# Mutating an antibody Fv against a Saccharopolyspora zinc finger protein

The target is a zinc finger protein from Saccharopolyspora, and its residues are written without a prefix: MHPFHWVPADGQRHASCDQRPKGGYRSGQRVTTLCGRGVPAEAGDVAWLWETCGDCNVHAHRMAAAPLPR

The starting Fv has heavy (H:) and light (L:) chains, each numbered sequentially: VH: QVQLVQSGAEVKKPGSSVKVSCKASGGTFSKYAISWVRQAPGQGLEWMGGIDLKYGTINYAQKFQGRVTITADESTSTAYMELSSLRSEDTAVYYCARGGPGMPRLLAIWGQGTMVTVSS VL: DIQMTQSPSTLSASVGDRVTITCRASRDVAMHVAWYQQKPGKAPKLLIYLALLLQSGVPSRFSGSGSGTEFTLTISSLQPDDFATYYCQQLYGDPPYTFGGGTKVEIK

Here is the predicted structure of the unmutated complex.
Amino acid sequence: MHPFHWVPADGQRHASCDQRPKGGYRSGQRVTTLCGRGVPAEAGDVAWLWETCGDCNVHAHRMAAAPLPR
Amino acid sequence: QVQLVQSGAEVKKPGSSVKVSCKASGGTFSKYAISWVRQAPGQGLEWMGGIDLKYGTINYAQKFQGRVTITADESTSTAYMELSSLRSEDTAVYYCARGGPGMPRLLAIWGQGTMVTVSS
Amino acid sequence: DIQMTQSPSTLSASVGDRVTITCRASRDVAMHVAWYQQKPGKAPKLLIYLALLLQSGVPSRFSGSGSGTEFTLTISSLQPDDFATYYCQQLYGDPPYTFGGGTKVEIK
């Protein structure tokens, strides 16, 4: 299980480690991304067709690969 | 290899202003954010504000709103922080720091610091 | 503003010790926390970002953990180069991006 989730925001699919809102994000809801930006989320299926944010993807892969402390 | 080189130490009187420069070398200036952090003698770090050159946004901590002005000159790869109406409690080392690739808020690379002393 | 409360403020340790420093946020900051090391007369140096990711060039004996409101920095086996002051910083939401008060790690 990864400590982040994907969220369409500001024209790209971003990753975030914020607490996921109940019922999903509303359009315009602010999210802090793994690439260190505050961006407005976009609800709806069409936004999932946007390009993946490359910076978020790099950080997401690093987080997914990081060893957990014991 | 990016370096941030700051202007030299300054001694100022109360009520005056100081303008500290932060020159970036060895890299592209316009893709990054520059933040300013100060540290009073023997004290911790205090975030003052920052300028995001890629998105053109400037933010200040509320404590400094109205007294601090952060600017940048892309042609010289230099950021500036000006603090006005100086008081003795503004005596501190002032650091600039640059974000990393894809992480504009992160303080990945730091300048050497500029000591500003405010005394009558 | 989000307050970051760091503990302990001072810690005495010997070379080889496992050292743990804690930082608490006044509200949920998810994993938007960085850790810095500062030696006297020098600028801070980034160690950890996103609570757990090691910055390039930082020794693997440094690790970070936590999310939400509680975060730790661990040095698995303290080395002579590690005697310094450590700061956490939250990078969540809107500014300011506040620091903890610092933890000075001293030789025992």

All structures and binding outcomes here are predictions of a model, and none has been measured.

Trial 1. The starting design, the first template, receives G to T at position H:102 in CDR-H3 and L to F at position L:52 in CDR-L2. The glycine only grazes C35, D55 and H59, and the leucine only grazes A66. The variant ranks higher and becomes the template. H:T102 packs against the helix at D55 and H59, hydrogen-bonding to H59 through both side chain and backbone, while L:F52 lies against P3, M63, L68 and P69. H:K54 also gains a salt bridge to D55, though H:M103 leaves C35 and L:M31 leaves P3. Both new side chains plausibly fill underused space, but their contributions cannot be separated.

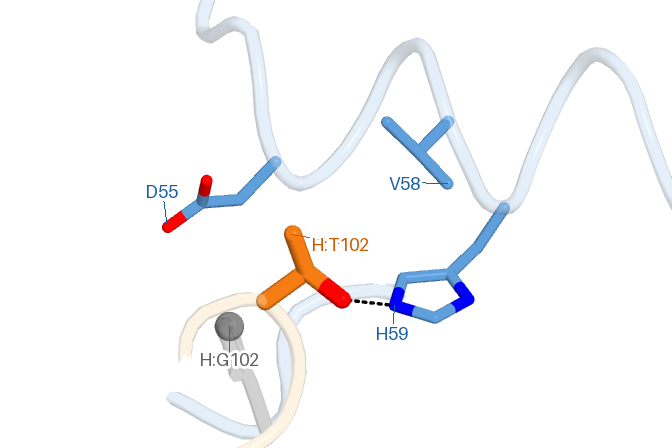
G to T at position H:102 beside D55, V58 and H59, with the old side chain gray, the new one orange and the target's residues blue. Throughout, dashed lines are the polar contacts of just the one model drawn; some don't hold up in repeat predictions, and the text doesn't count them.

Trial 2. The mutations are T to S at position H:102, whose threonine holds D55 and H59, and D to E at position L:28, whose aspartate brushes Q19. The variant ranks about level with the template, which is kept. Serine retains the packing and the backbone bond, and its side chain bonds to D55 instead of H59. L:E28 finds no lasting partner. Either small hydroxyl residue appears to suit H:102.

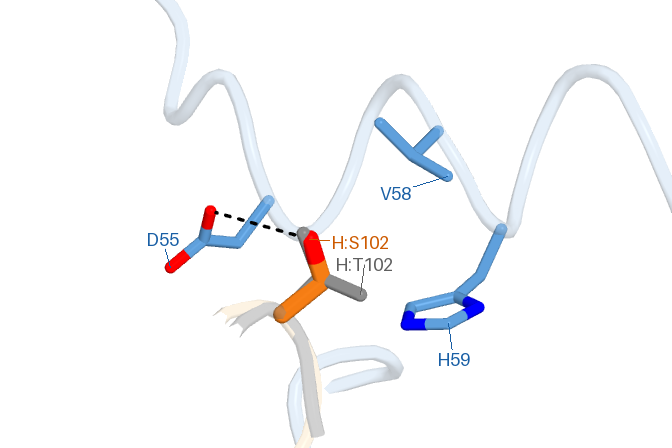
T to S at position H:102, with D55, V58 and H59.

Trial 3. Two tyrosines change: Y to N at position H:55 in CDR-H2, which rests on R37, and Y to R at position L:92 in CDR-L3, which rests on T32. This design is predicted to bind worse. L:R92 keeps T32 and adds a salt bridge to D18, but H:N55 makes no stable contact, and the bridge from H:K54 to D55 disappears. An exposed ion pair may be poor compensation for an aromatic ring against arginine, although either mutation could be responsible.

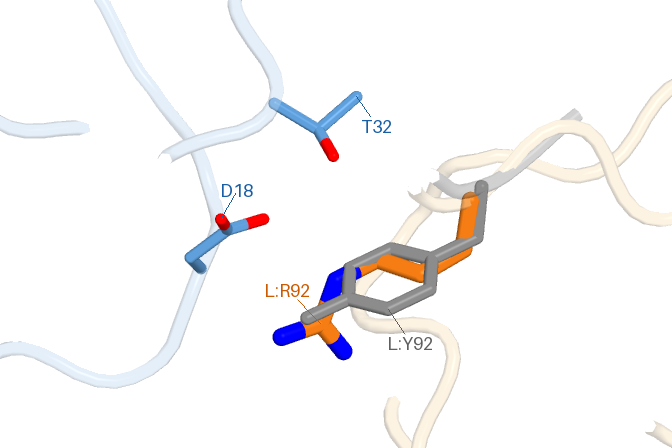
Y to R at position L:92, with D18 and T32.

Trial 4. A to Q at position L:30 is paired with Y to L at position L:49. The CDR-L1 alanine sits against C17, and the framework tyrosine hydrogen-bonds to R62. By the model, the variant is far less likely to bind. Its placement on the target is too uncertain for contacts to be read. Leucine cannot supply the tyrosine's hydrogen bond, and glutamine may crowd C17, but both explanations are conjecture.

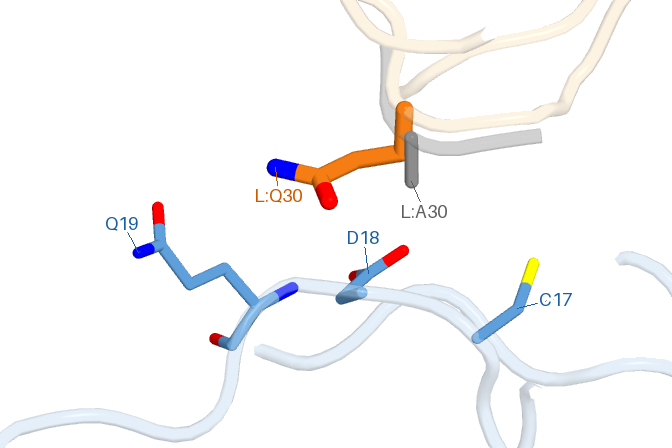
A to Q at position L:30, with C17, D18 and Q19.

Trial 5. The only mutation is T to E at position H:102, where threonine packs against D55 and H59 and bonds to the latter. The change is computed to be unfavorable. Glutamate forms a salt bridge with R62 and keeps the backbone bond to H59, but gives up the side-chain bond and the packing against D55. A long acidic residue probably fits poorly beside that aspartate, even with an arginine within reach.

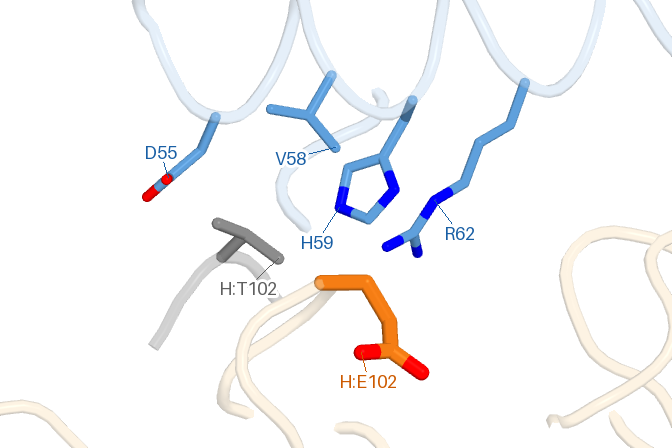
T to E at position H:102, with D55, V58, H59 and R62.

Trial 6. Y to F at position L:92 removes the hydroxyl from the ring that lies on T32. Predicted binding is essentially unchanged, and the template stands. Phenylalanine packs against T32 as tyrosine does, which suggests that the hydroxyl adds little here.

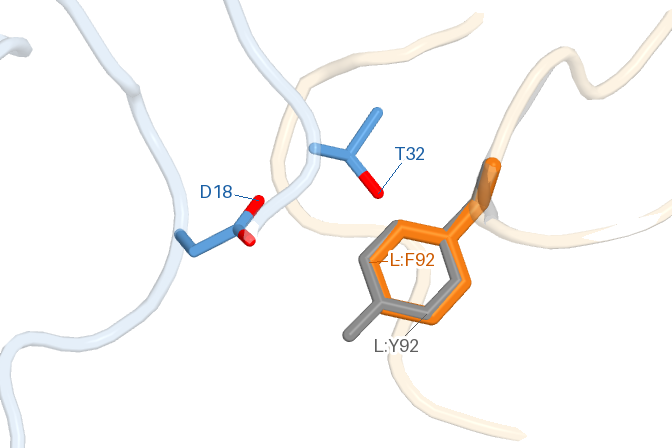
Y to F at position L:92, with D18 and T32.

Trial 7. M to N at position H:103 replaces a CDR-H3 side chain that leans on H59. The variant ranks far higher and is adopted as the template. Asparagine hydrogen-bonds to the backbone of L34 and packs against C35, while L:Y49 now rests on H59. This mutation acts alone, so the gain is its own. The likely reason is that a short amide can satisfy an exposed backbone group in the target's loop, which methionine would merely cover.

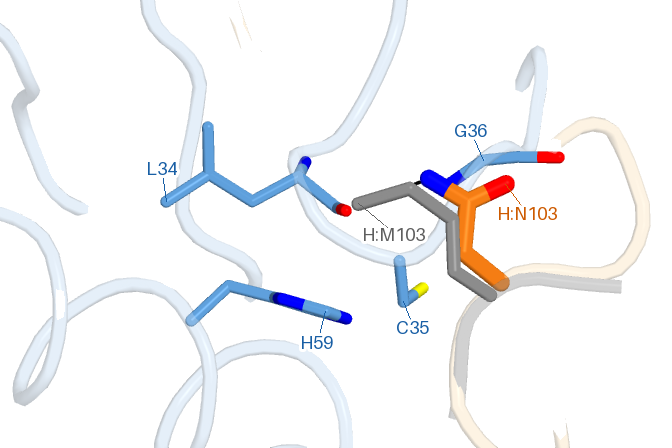
M to N at position H:103, with L34, C35, G36 and H59.

Trial 8. This trial combines T to H at position H:102, N to H at position H:103 and L to K at position L:91. The threonine engages D55 and H59, the asparagine engages L34 and C35, and the leucine scarcely reaches T32. The design is predicted to bind much worse. H:H102 keeps its backbone bond to H59 but packs against R62, H:H103 moves onto H59 without the bond to L34, and L:K91 stays marginal. H:R105 trades its bond to the G36 backbone for one to the C35 backbone and a salt bridge with D55. The two rings may be too bulky to preserve the fit of CDR-H3.

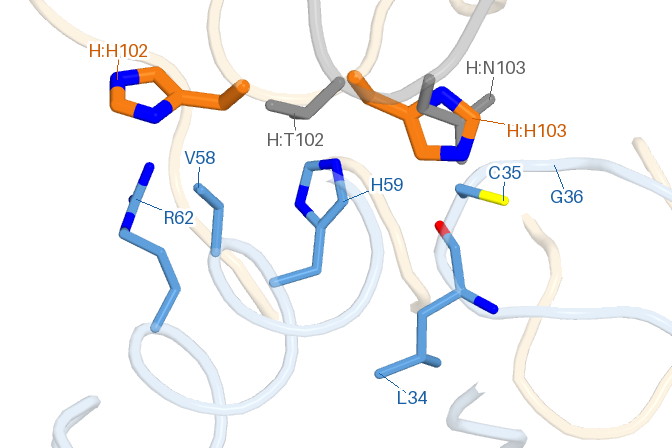
T to H at position H:102 and N to H at position H:103, with the old binder laid onto the new pose beside L34, C35, G36, V58, H59 and R62.

Trial 9. P to K at position H:101 accompanies F to L at position L:52. The proline just reaches D55, and in this template the phenylalanine covers M63, A66 and P69. The model finds the variant about as likely to bind, and the template is retained. Lysine forms no salt bridge with D55, leucine only brushes A66, and L:S65 loses P69. The contacts do not explain why the lost packing costs nothing. Either the ring contributes little or the lysine offsets its removal.

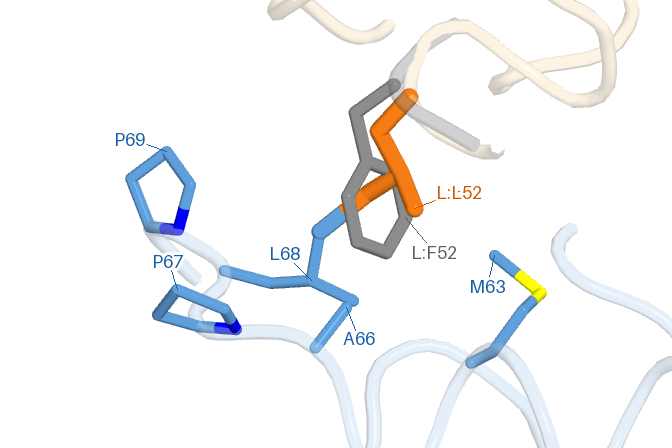
F to L at position L:52, with M63, A66, P67, L68 and P69.

Trial 10. The mutations are Y to H at position H:32 in CDR-H1, and G to M at position H:100 and P to E at position H:101 in CDR-H3. Neither the tyrosine nor the glycine has a stable target contact, and the proline skims D55. Together they are computed to be favorable, and the variant becomes the template. H:H32 remains out of contact, H:M100 grazes H59 and H:E101 grazes D55. Such faint contacts do not account for the gain. Replacing glycine and proline might alter the loop's preferred shape, but no single mutation can be credited.

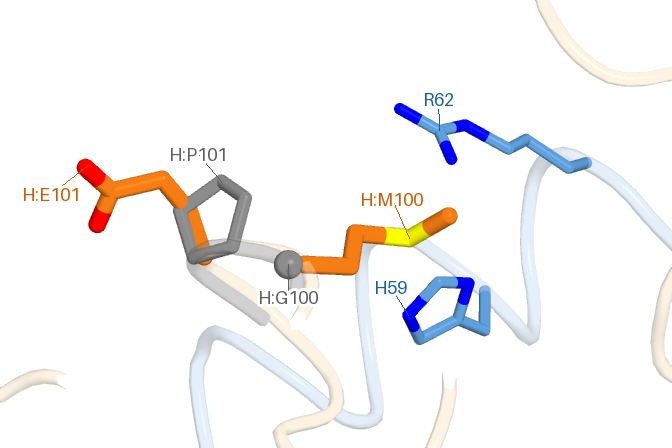
P to E at position H:101 and G to M at position H:100, with H59 and R62.

Trial 11. Y to R at position H:55 replaces the ring on R37, and N to L at position H:103 replaces the amide that meets L34 and C35. The variant ranks lower than the template. H:R55 bonds to the backbone of C35 but brings its positive charge close to R37. H:L103 packs against C35 and H59 and cannot bond to L34. Elsewhere, L:H32 lets go of C17 and D18 as L:Y92 takes up D18. Charge repulsion and the missing amide are both plausible costs.

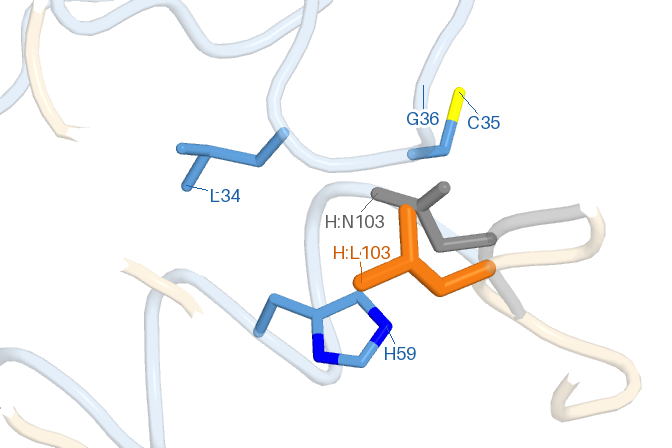
N to L at position H:103, with L34, C35, G36 and H59.

Trial 12. N to M at position H:103 restores the original residue in place of the one bonded to L34. It comes with F to I at position L:52, where the ring spans P3, M63, L68 and P69. By the model, this design is less likely to bind. Methionine returns to H59, isoleucine keeps only M63, and H:R105 loses G36 and R37. New links from L:Y92 to D18 and from L:D94 to R30 do not make up the difference. Given trial 7, the loss of asparagine is the likelier cause.

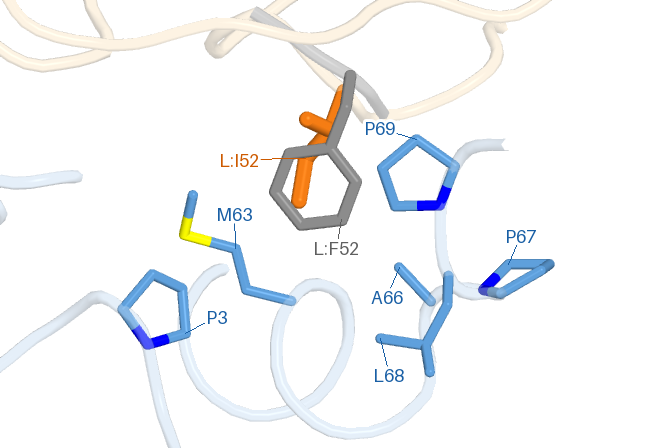
F to I at position L:52, with P3, M63, A66, P67, L68 and P69.

Trial 13. L to F at position L:53 enlarges a CDR-L2 side chain lying against R62 and M63. The mutation is computed to be unfavorable. The ring keeps both partners and reaches A66, but the neighboring L:F52 loses M63. Adjacent phenylalanines seem to compete for the same stretch of helix, so wider contact at one position need not help the whole.

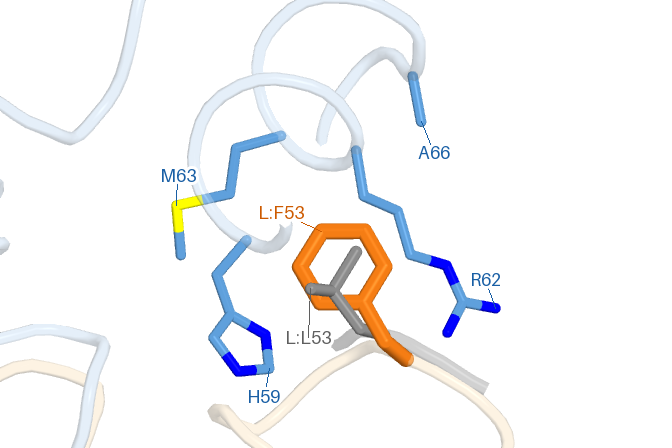
L to F at position L:53, with H59, R62, M63 and A66.

Trial 14. The template receives Y to W at position H:55, N to E at position H:103 and Y to T at position L:49. The old residues meet R37, the L34–C35 loop, and H59 with R62, respectively. The variant ranks far lower. Tryptophan still lies on R37, but glutamate only skims L34, C35, G36 and H59, and threonine scarcely reaches R62. D18 passes from L:H32 to L:Y92. A carboxylate cannot donate a hydrogen bond as an amide does, and threonine is much shorter than tyrosine, so two anchors probably weaken together.

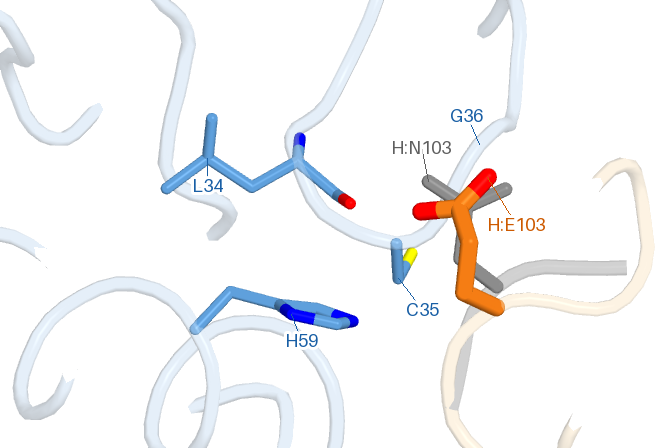
N to E at position H:103, with L34, C35, G36 and H59.

Trial 15. The mutations are R to S at position H:105, M to F at position L:31 and F to M at position L:52. The arginine lies along G36 and R37 and bonds to the G36 backbone, the methionine sits among P3, C17 and M63, and the phenylalanine covers P3, M63, L68 and P69. Predicted binding is much worse. Serine keeps the hydrogen bond without the packing, L:F31 keeps its predecessor's partners, and L:M52 touches M63 and A66. L:H32 also loses its bond to D18. Thinner packing may be responsible, or a rigid ring at L:31 may disturb its neighbor.

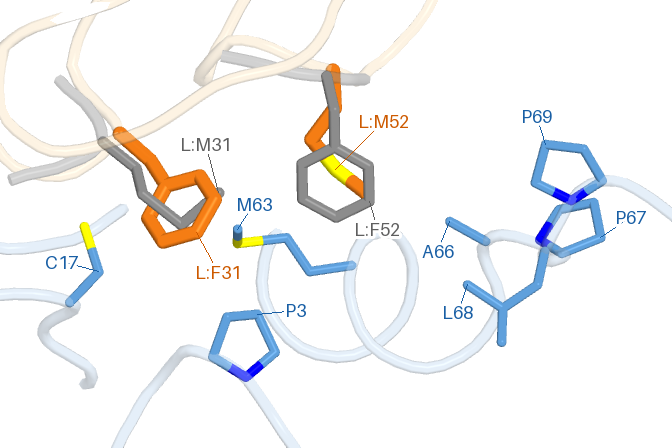
F to M at position L:52 and M to F at position L:31, with P3, C17, M63, A66, P67, L68 and P69.

Trial 16. T to G at position H:102 and F to L at position L:52 undo trial 1, and M to Y at position L:31 joins them. In the template, the threonine packs against D55, V58 and H59, the phenylalanine against P3, M63, L68 and P69, and the methionine against P3, C17 and M63. The model makes this variant far less likely to bind. Glycine retains only the backbone bond to H59, leucine grazes M63, and tyrosine meets the same residues as methionine. Since leucine is tolerated in trial 9, suspicion falls more on the missing threonine and the ring at L:31.

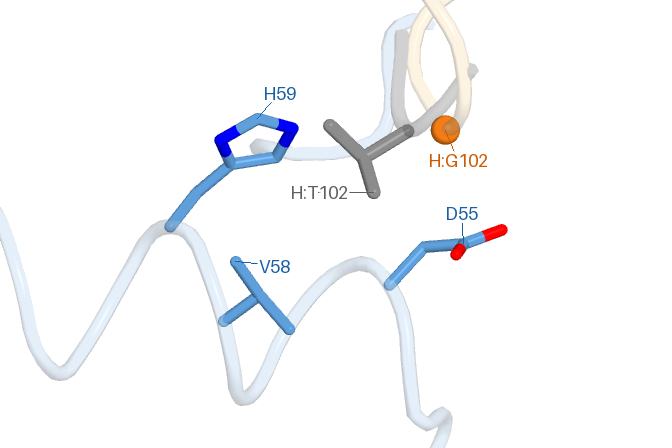
T to G at position H:102, with D55, V58 and H59.

Trial 17. The light chain receives A to R at position L:30, H to L at position L:32 and F to L at position L:52. The alanine touches C17, the histidine packs against C17 and T32 and bonds to D18, and the phenylalanine covers P3, M63, L68 and P69. The combination is computed to be strongly unfavorable. Arginine packs against C17 and forms a salt bridge with D18, but L:L32 keeps only T32, L:M31 loses C17, and L:L52 just reaches A66. The new ion pair apparently cannot replace the close fit of CDR-L1 around C17.

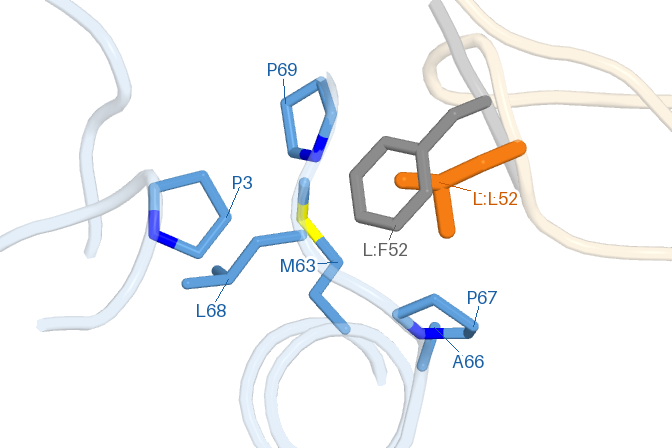
F to L at position L:52, with P3, M63, A66, P67, L68 and P69.

The best design is the template from trial 10, which carries H:H32, H:M100, H:E101, H:T102, H:N103 and L:F52. It ranks far higher than the start and has a confidently predicted interface: VH: QVQLVQSGAEVKKPGSSVKVSCKASGGTFSKHAISWVRQAPGQGLEWMGGIDLKYGTINYAQKFQGRVTITADESTSTAYMELSSLRSEDTAVYYCARGMETNPRLLAIWGQGTMVTVSS VL: DIQMTQSPSTLSASVGDRVTITCRASRDVAMHVAWYQQKPGKAPKLLIYLAFLLQSGVPSRFSGSGSGTEFTLTISSLQPDDFATYYCQQLYGDPPYTFGGGTKVEIK

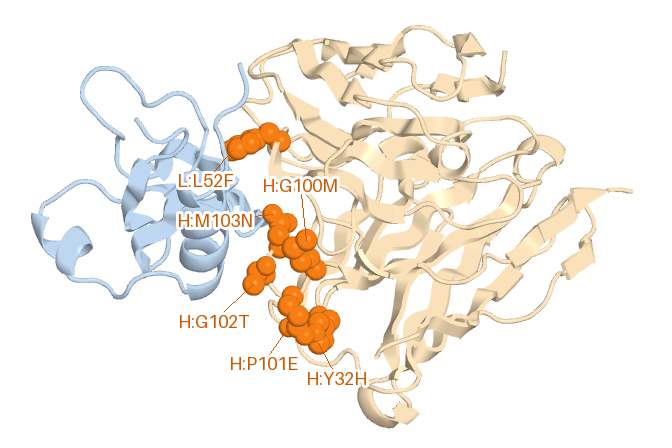
The final complex, with the target pale blue, the binder pale orange and the side chains that differ from the start as orange spheres.

Against this target, the predictions favor small, neutral polar side chains at the center of CDR-H3. The clearest case is asparagine at H:103, bonded to the L34 backbone. Methionine is predicted to bind much worse there, and designs with leucine, histidine or glutamate also rank lower. H:102 suits threonine or serine against D55 and H59, whereas glutamate is computed to be unfavorable. H:M100, H:E101 and H:H32 are supported only as a set.

Around this center, the predictions favor keeping H:Y55 on R37, H:R105 along G36 and R37, and L:Y49 against H59 and R62. They likewise favor the compact L:A30, flexible L:M31 and hydrogen-bonding L:H32 around C17 and D18. All of this evidence comes from combined mutations. Leucine is preferred to phenylalanine at L:53, and tyrosine or phenylalanine serves at L:92. Phenylalanine at L:52 covers the nonpolar patch from M63 to P69, though it may be dispensable.

The changes to avoid are those that crowd a fitted site or trade its packing and hydrogen bonds for a charge. New salt bridges to D18 or R62 appear in several designs here, and each of those designs ranks below its template.